Engineer: The target is an antirestriction protein: MHQNINTSEAIRLLKEDNYANWSWSGAQALVEYIEDLESSEDIRIEFDEVAFRCDFSEYSSALEAAQDYGFIPEDDEDEDDVESSAIAYLEDKTTVIKFEGGVIIQQF
The starting design is a 69-residue minibinder: NKLLLIYYYYYYYSNYIQRLRSIIIRHRARKKGLTSSETIKLKIKFEKINSSKRRRKRILYFLKKIFFQ

A model of the two together, with the target as the first chain:
């Protein structure tokens, strides 16, 4: 579909996708994750905002994401410990992209 | 007809996502320094997750939004 898209254009296309609620930092984190995959694995991944919207979801916290999948936090943990437990729960099941302001996960 | 287009793009996006997930699993195994046995377990685990109804429904949901509004 779209080929040879630079980093800034890819982020903008994600942010402009009215069917998704990507934040700017989330869109940047996802694009950078894909670019790191391309570099690390020495392959080309064609940018496709529909595919990314279908495969990934952004949440404001790992706890929010994990609760969507049935995680139950312990009441006596502080917020940082609960967030760490939620990250561990998610990373056992799927890909987690952590960034300032939230997480992006592959849907499972 | 619109049903043929939905079939075409459903398989197009399903295959795209499967390839992407294969790349990610290989990358994750490399980054974590997993043994061959651990890599096989990771692949099997993620293949079971990858067949989830949630993802299939999401692909169909967005294709219907694009083509049928």
């Amino acid at each position: 579909m779209h080929q040879n898209i630079n980093t800034s254009e890819a982020i903008r296309l994600l942010k402009e996708d009215n069917y998704a609620n990507w934040s700017w930092s989330g869109a940047q984190a996802l694009v950078e994750y894909i670019e790191d995959l391309e570099s690390s694995e020495d392959i080309r991944i064609e940018f496709d905002e529909v595919a990314f919207r279908c495969d990934f979801s952004e949440y404001s916290s790992a706890l929010e994401a994990a609760q969507d999948y049935g995680f139950i936090p312990e009441d006596d943990e502080d917020e940082d410990d609960v967030e760490s437990s939620a990250i561990a729960y998610l990373e056992d099941k799927t890909t987690v992209i952590k960034f300032e302001g939230g997480v992006i996960i592959q849907q499972f | 007809n619109k049903l043929l287009l939905i079939y075409y793009y459903y398989y197009y996006y399903s295959n795209y996502i499967q390839r992407l997930r294969s790349i990610i699993i290989r990358h994750r195994a490399r980054k974590k320094g997993l043994t061959s046995s651990e890599t096989i377990k990771l692949k099997i685990k993620f293949e079971k997750i990858n067949s989830s109804k949630r993802r299939r429904k999401r692909i169909l949901y967005f294709l219907k939004k694009i083509f049928f509004q």
How does it sit?

Analyst: All structures and binding effects here are computed, not measured. The binder's first helix lays Y13, Y16, L20 and I23 across a largely hydrophobic target patch including L37, I45, A51 and F52, while its arginines pair with the target's E41 and D55. Helix 2 meets target residues 92 to 94, and helix 3 lies by the target's C54. We'll call the best design so far the template.

Engineer: I'm thinking about L to F at position 20, R to S at 26 and R to F at 54 for the binder. Worth it?

Analyst: Probably not; binding is predicted to fall. F20 keeps leucine's contacts and adds the target's L37, but the other mutations remove salt bridges to its E41 and D68, which extra packing may not repay.

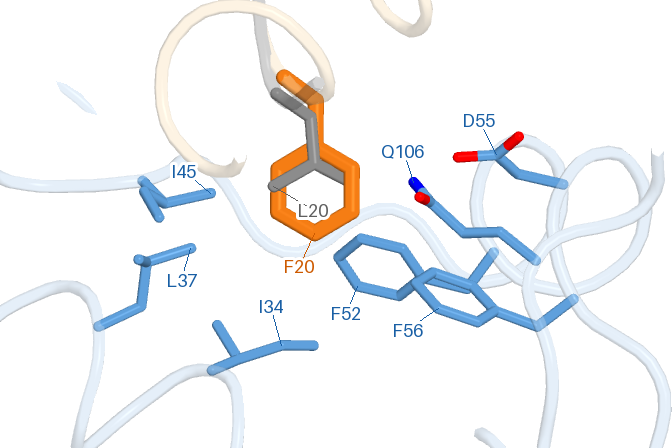
L to F at position 20 near target I45, F52 and F56, with the old side chain gray, the new orange and target residues blue. Each close-up shows one of several predicted models, with close polar atoms joined by dashes; the discussion ignores those that don't recur across predictions.

Engineer: Will L to V at 20, R to H at 30 and S to L at 52 let the binder engage more strongly?

Analyst: No, about as strongly in the model. The shorter V20 only grazes the target's I45, H30 hydrogen-bonds to its E41 in place of a salt bridge, and L52 makes no lasting contact. New hydrogen bonds from binder Y13, R19 and R58 may compensate.

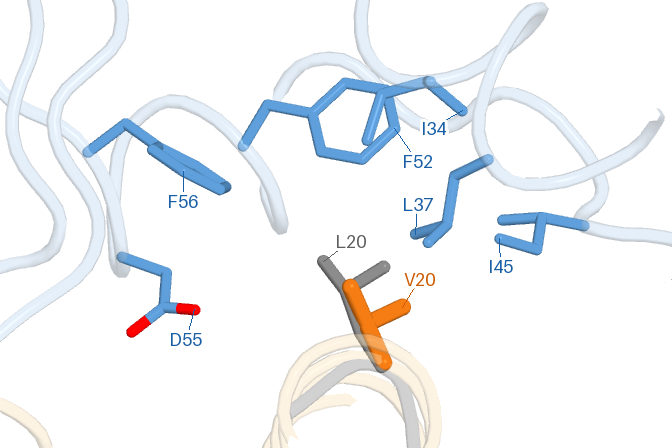
L to V at 20 near target I45, F52 and F56.

Engineer: How do Y to W at 12, R to M at 21, H to Y at 27 and R to Y at 55 affect recognition?

Analyst: Predicted recognition suffers badly, and no reliable complex emerges. Binder positions 12 and 55 were peripheral, so suspicion falls on losing R21's salt bridge together with H27's hydrogen bonds to target S40 and E41.

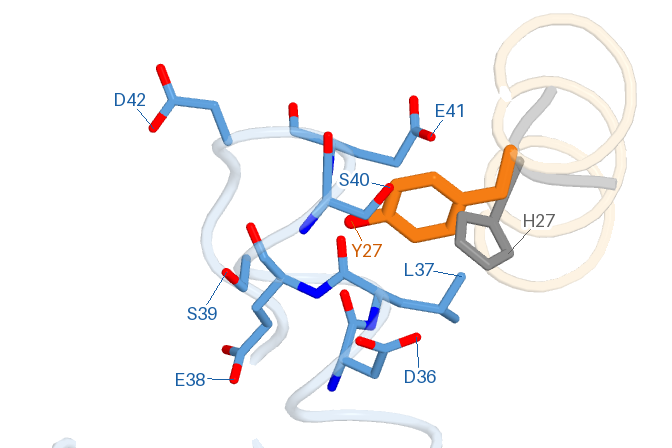
H to Y at 27, overlaid on the template's pose, near target L37, S40 and E41.

Engineer: Is the variant with Y to L at 13, R to L at 28 and F to Y at 62 stronger than the template?

Analyst: No, it is predicted to be far weaker, with no dependable placement. The binder's Y13 covered target D48, V50 and A51, and R28 bonded to the target's E91 backbone. Leucine offers neither a broad ring nor a side-chain donor, which may matter.

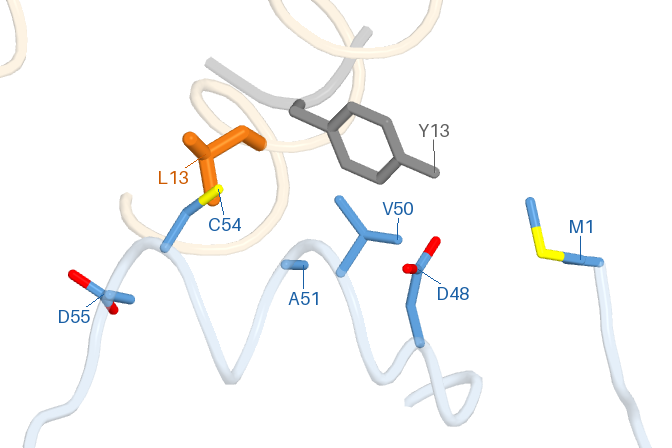
Y to L at 13, overlaid on the template's pose, near target D48, V50 and A51.

Engineer: Do R to L at 21, R to H at 26 and R to T at 30 push affinity up or down?

Analyst: Neither direction, the model suggests. Salt bridges to target D55 and E41 disappear, though H26 still hydrogen-bonds to E41 and binder L20 gains packing against target I34. Those charge pairs seem dispensable here.

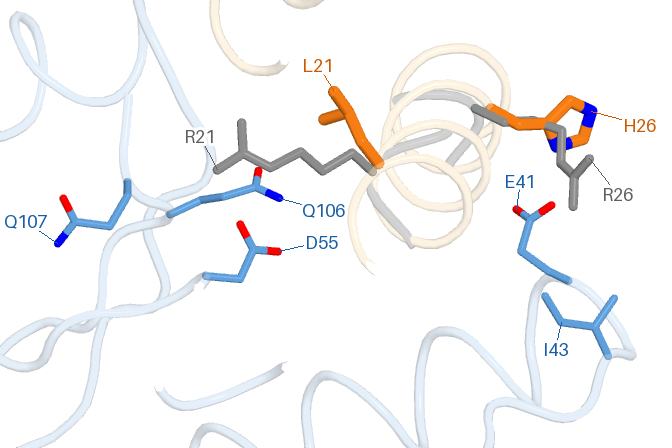
R to L at 21 and R to H at 26 near target D55, Q106 and E41.

Engineer: How would binding shift with Y to R at 13, Y to M at 16 and I to A at 23?

Analyst: It is expected to weaken sharply, leaving the pose uncertain. The tyrosines covered target D48, A51 and their neighbours, while I23 nestled among target L37, I43 and I45. Changing all three probably strips away too much packing.

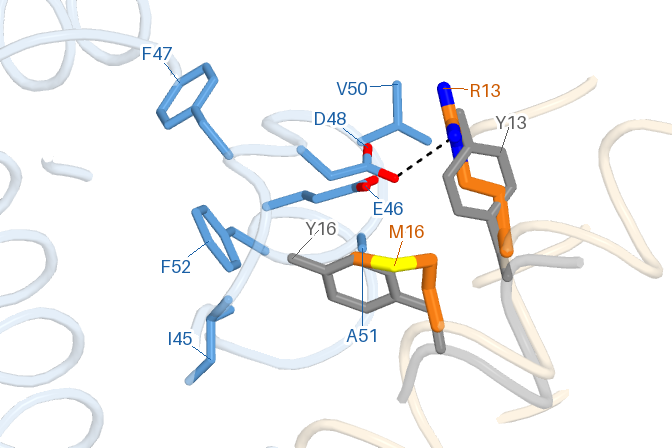
Y to M at 16 and Y to R at 13 near target D48, A51 and F52.

Engineer: Is it worth taking R to K at 21, R to L at 54, R to Q at 55 and F to I at 62?

Analyst: Probably not; a steep fall in binding is predicted. K21 and L54 lack arginine's salt bridges to target D55 and D68, and neither Q55 nor I62 keeps a stable contact. Binder R58 and I59 also lose interactions, suggesting helix 3 loosens.

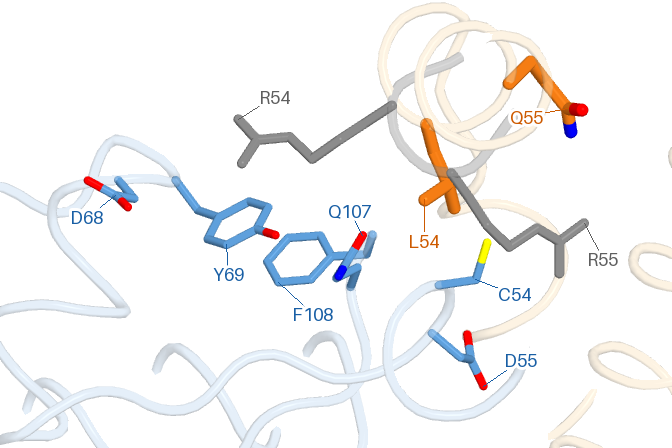
R to L at 54 and R to Q at 55 near target D68, Y69, Q107 and F108.

Engineer: Will R to E at 21, I to A at 49, R to M at 54 and R to Q at 58 tighten the grip?

Analyst: No, the modelled grip loosens. E21 puts a negative charge beside the target's D55, where repulsion is likely. A49, M54 and Q58 only brush a surface their predecessors packed against.

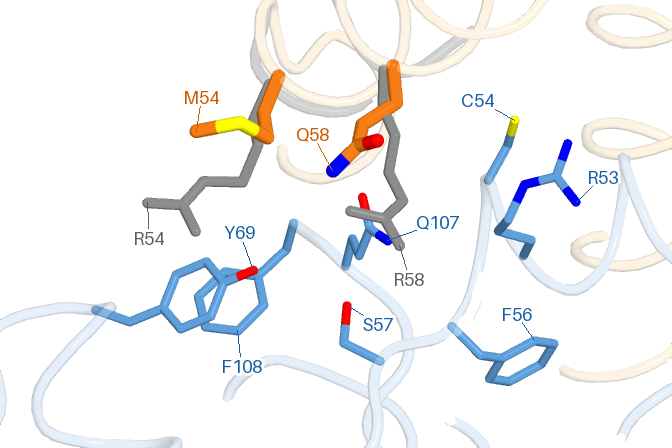
R to Q at 58 and R to M at 54 near target R53, C54 and Q107.

Engineer: Help me understand the effect of I to Y at 23, I to E at 24, H to D at 27 and R to Q at 28.

Analyst: Predicted recognition suffers greatly, with no convincing docked arrangement. Binder I23, I24 and H27 all leaned on the target's L37. A bulky ring and two acids plausibly fit poorly on that hydrophobic spot, close to the target's acidic E41.

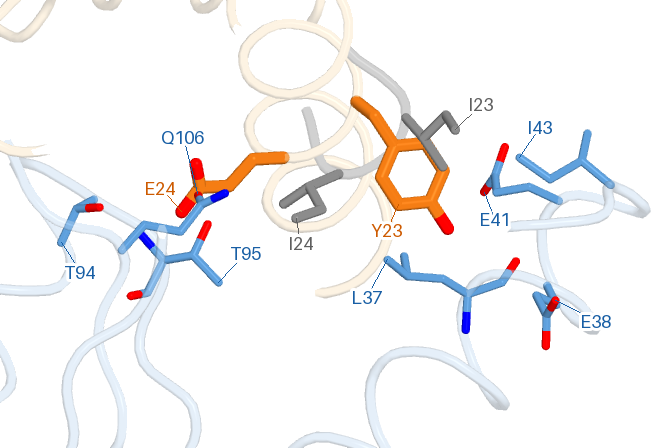
I to Y at 23 and I to E at 24, overlaid on the template's pose, near target L37 and E41.

Engineer: Does the variant with L to V at 20, K to D at 45 and R to V at 58 beat the template?

Analyst: No, it is predicted to be weaker. D45 loses lysine's salt bridge and backbone bond to target D92, and V58 still packs but cannot bond to the target's R53 backbone. V20 was tolerated earlier, so these losses seem likelier causes.

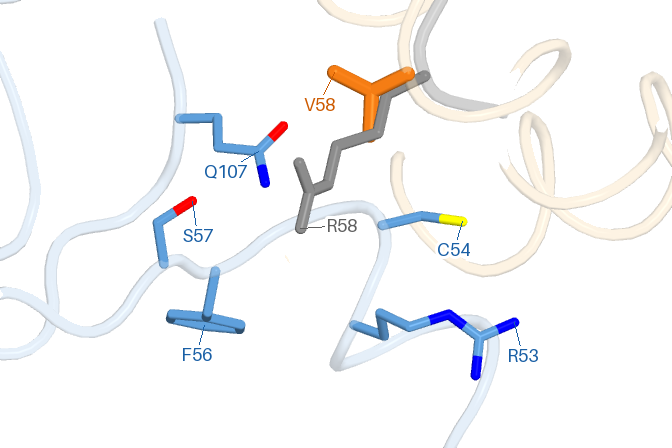
R to V at 58 near target R53, C54 and Q107.

Engineer: Which way do L to H at 20, R to L at 21 and F to V at 62 move affinity?

Analyst: Down, by prediction. H20 retains the target's I45 but leaves F52 and F56, L21 gives up the bridge to target D55, and V62 no longer reaches target Y19. A polar ring may suit the hydrophobic patch poorly.

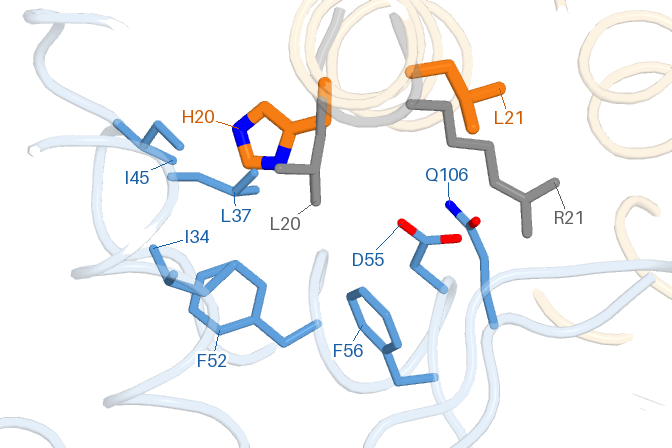
L to H at 20 and R to L at 21 near target I45, F52, D55 and F56.

Engineer: What would R to K at 21, R to Y at 26 and F to P at 46 do to binding?

Analyst: The model has it weakening greatly. K21 and Y26 keep contact but lose their salt bridges. P46 abandons the target's K93 and T94, and neighbouring binder K45 loses its bridge to target D92, perhaps because proline distorts helix 2.

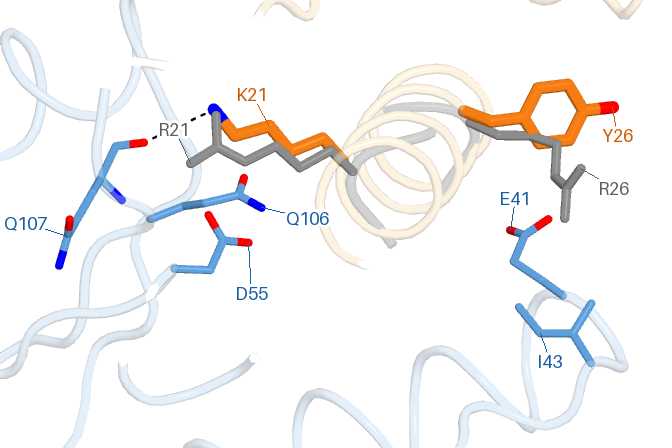
R to K at 21 and R to Y at 26 near target E41, D55 and Q107.

Engineer: I'm considering R to K at 28, F to W at 46 and F to N at 62. Worthwhile?

Analyst: Probably, yes. A gain in binding is predicted, and this becomes the template. W46 preserves packing on target K93 and T94 and adds a bond to the D92 backbone, which phenylalanine's ring cannot make. N62 hydrogen-bonds to target R53, while K28 merely skims target E91. The new bonds may outweigh binder R54's lost salt bridge, though no mutation is isolated.

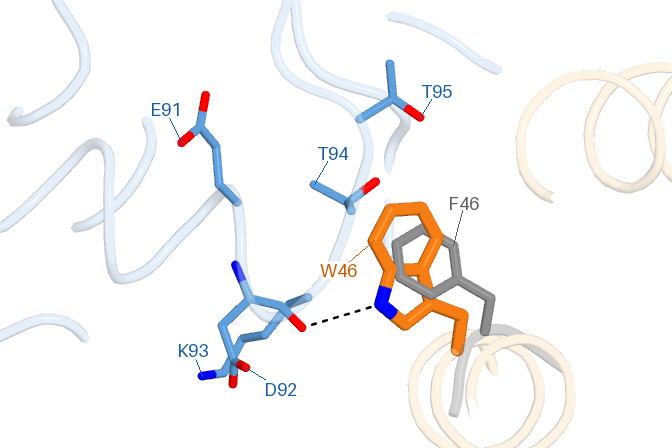
F to W at 46 near target D92, K93 and T94.

Engineer: Will Y to K at 7, I to A at 24, W to Y at 46 and K to Y at 64 strengthen engagement?

Analyst: Yes, stronger engagement is predicted, so all four join the template. Y46 keeps the packing but bonds to the target's E91 backbone instead. A24 rests only lightly on target Y33 and L37, and binder L20 regains target I45, possibly because the helix seats differently. Binder positions 7 and 64 make no persistent contact, so contacts cannot explain their role.

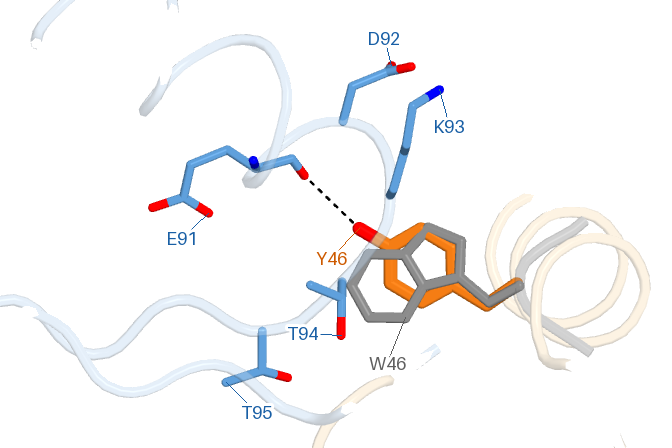
W to Y at 46 near target E91, K93 and T94.

Engineer: How is recognition affected by Y to H at 16, L to G at 20, R to P at 26 and R to Q at 30?

Analyst: It suffers severely in the prediction, and no trustworthy pose remains. Binder Y16 and L20 both packed on target F52, and both arginines paired with target E41. Glycine and proline probably also destabilise the helix presenting them.

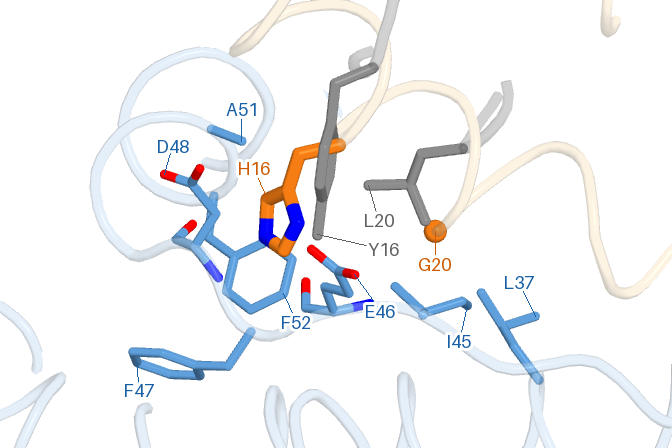
L to G at 20 and Y to H at 16, overlaid on the template's pose, near target I45 and F52.

Engineer: Is the variant with Y to K at 13, L to I at 20 and K to R at 28 a stronger binder?

Analyst: No, it is computed to be much weaker. K13 gains a salt bridge to target D48 but loses A51, and I20 leaves target F52 and F56. In this template K28 forms a salt bridge with target E91; R28 keeps only the backbone bonds. The new charge pair apparently cannot cover those losses.

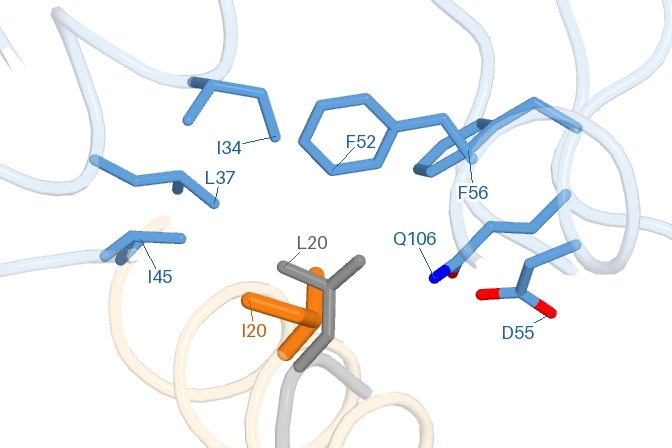
L to I at 20 near target I45, F52 and F56.

Engineer: Do Y to V at 12, I to M at 17, A to K at 24 and K to R at 28 raise or lower affinity?

Analyst: They lower predicted affinity drastically, leaving no credible pose. Binder Y12 was marginal, I17 rested on target D55, and K28 paired with target E91. Lysine at 24 may be too long and charged for alanine's place near target Y33 and L37.

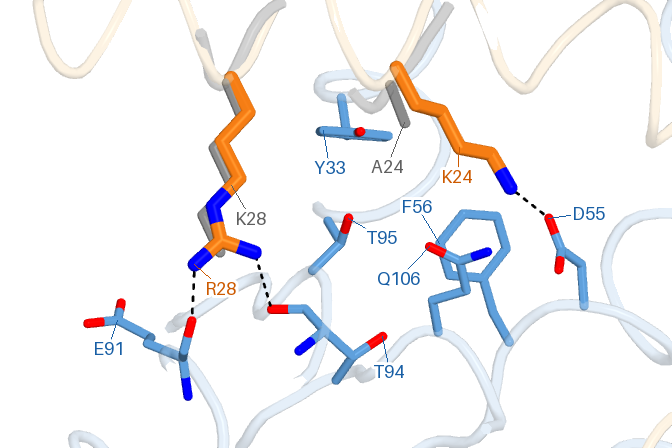
A to K at 24 and K to R at 28 near target Y33, E91 and T95.

Engineer: Which design comes out best, and what does this target want?

Analyst: The best carries K7, A24, K28, Y46, N62 and Y64. It is predicted to bind far better than the start, with a confidently modelled interface: NKLLLIKYYYYYYSNYIQRLRSIAIRHKARKKGLTSSETIKLKIKYEKINSSKRRRKRILYNLYKIFFQ

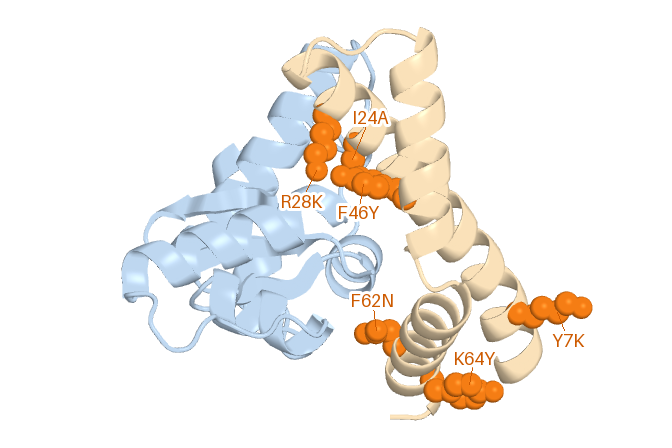
The whole final complex, target pale blue and binder pale orange, with side chains that differ from the start as orange spheres.

Analyst: Mutations came in groups, so individual preferences are inferences. The predictions favor binder tyrosines at 13 and 16 over the target's D48 to F52 stretch, leucine at 20 and isoleucine at 23 on its hydrophobic patch, alanine at 24 and histidine at 27. At 46 they favor an aromatic ring that can hydrogen-bond to the target backbone, and at 62 asparagine facing target R53. Lysines at 28 and 45 suit target E91 and D92, while the arginines at 21, 26 and 30 look more negotiable. They disfavor acids facing the target's acids, charges at 24, replacing the two tyrosines, and proline or glycine in the contacting helices.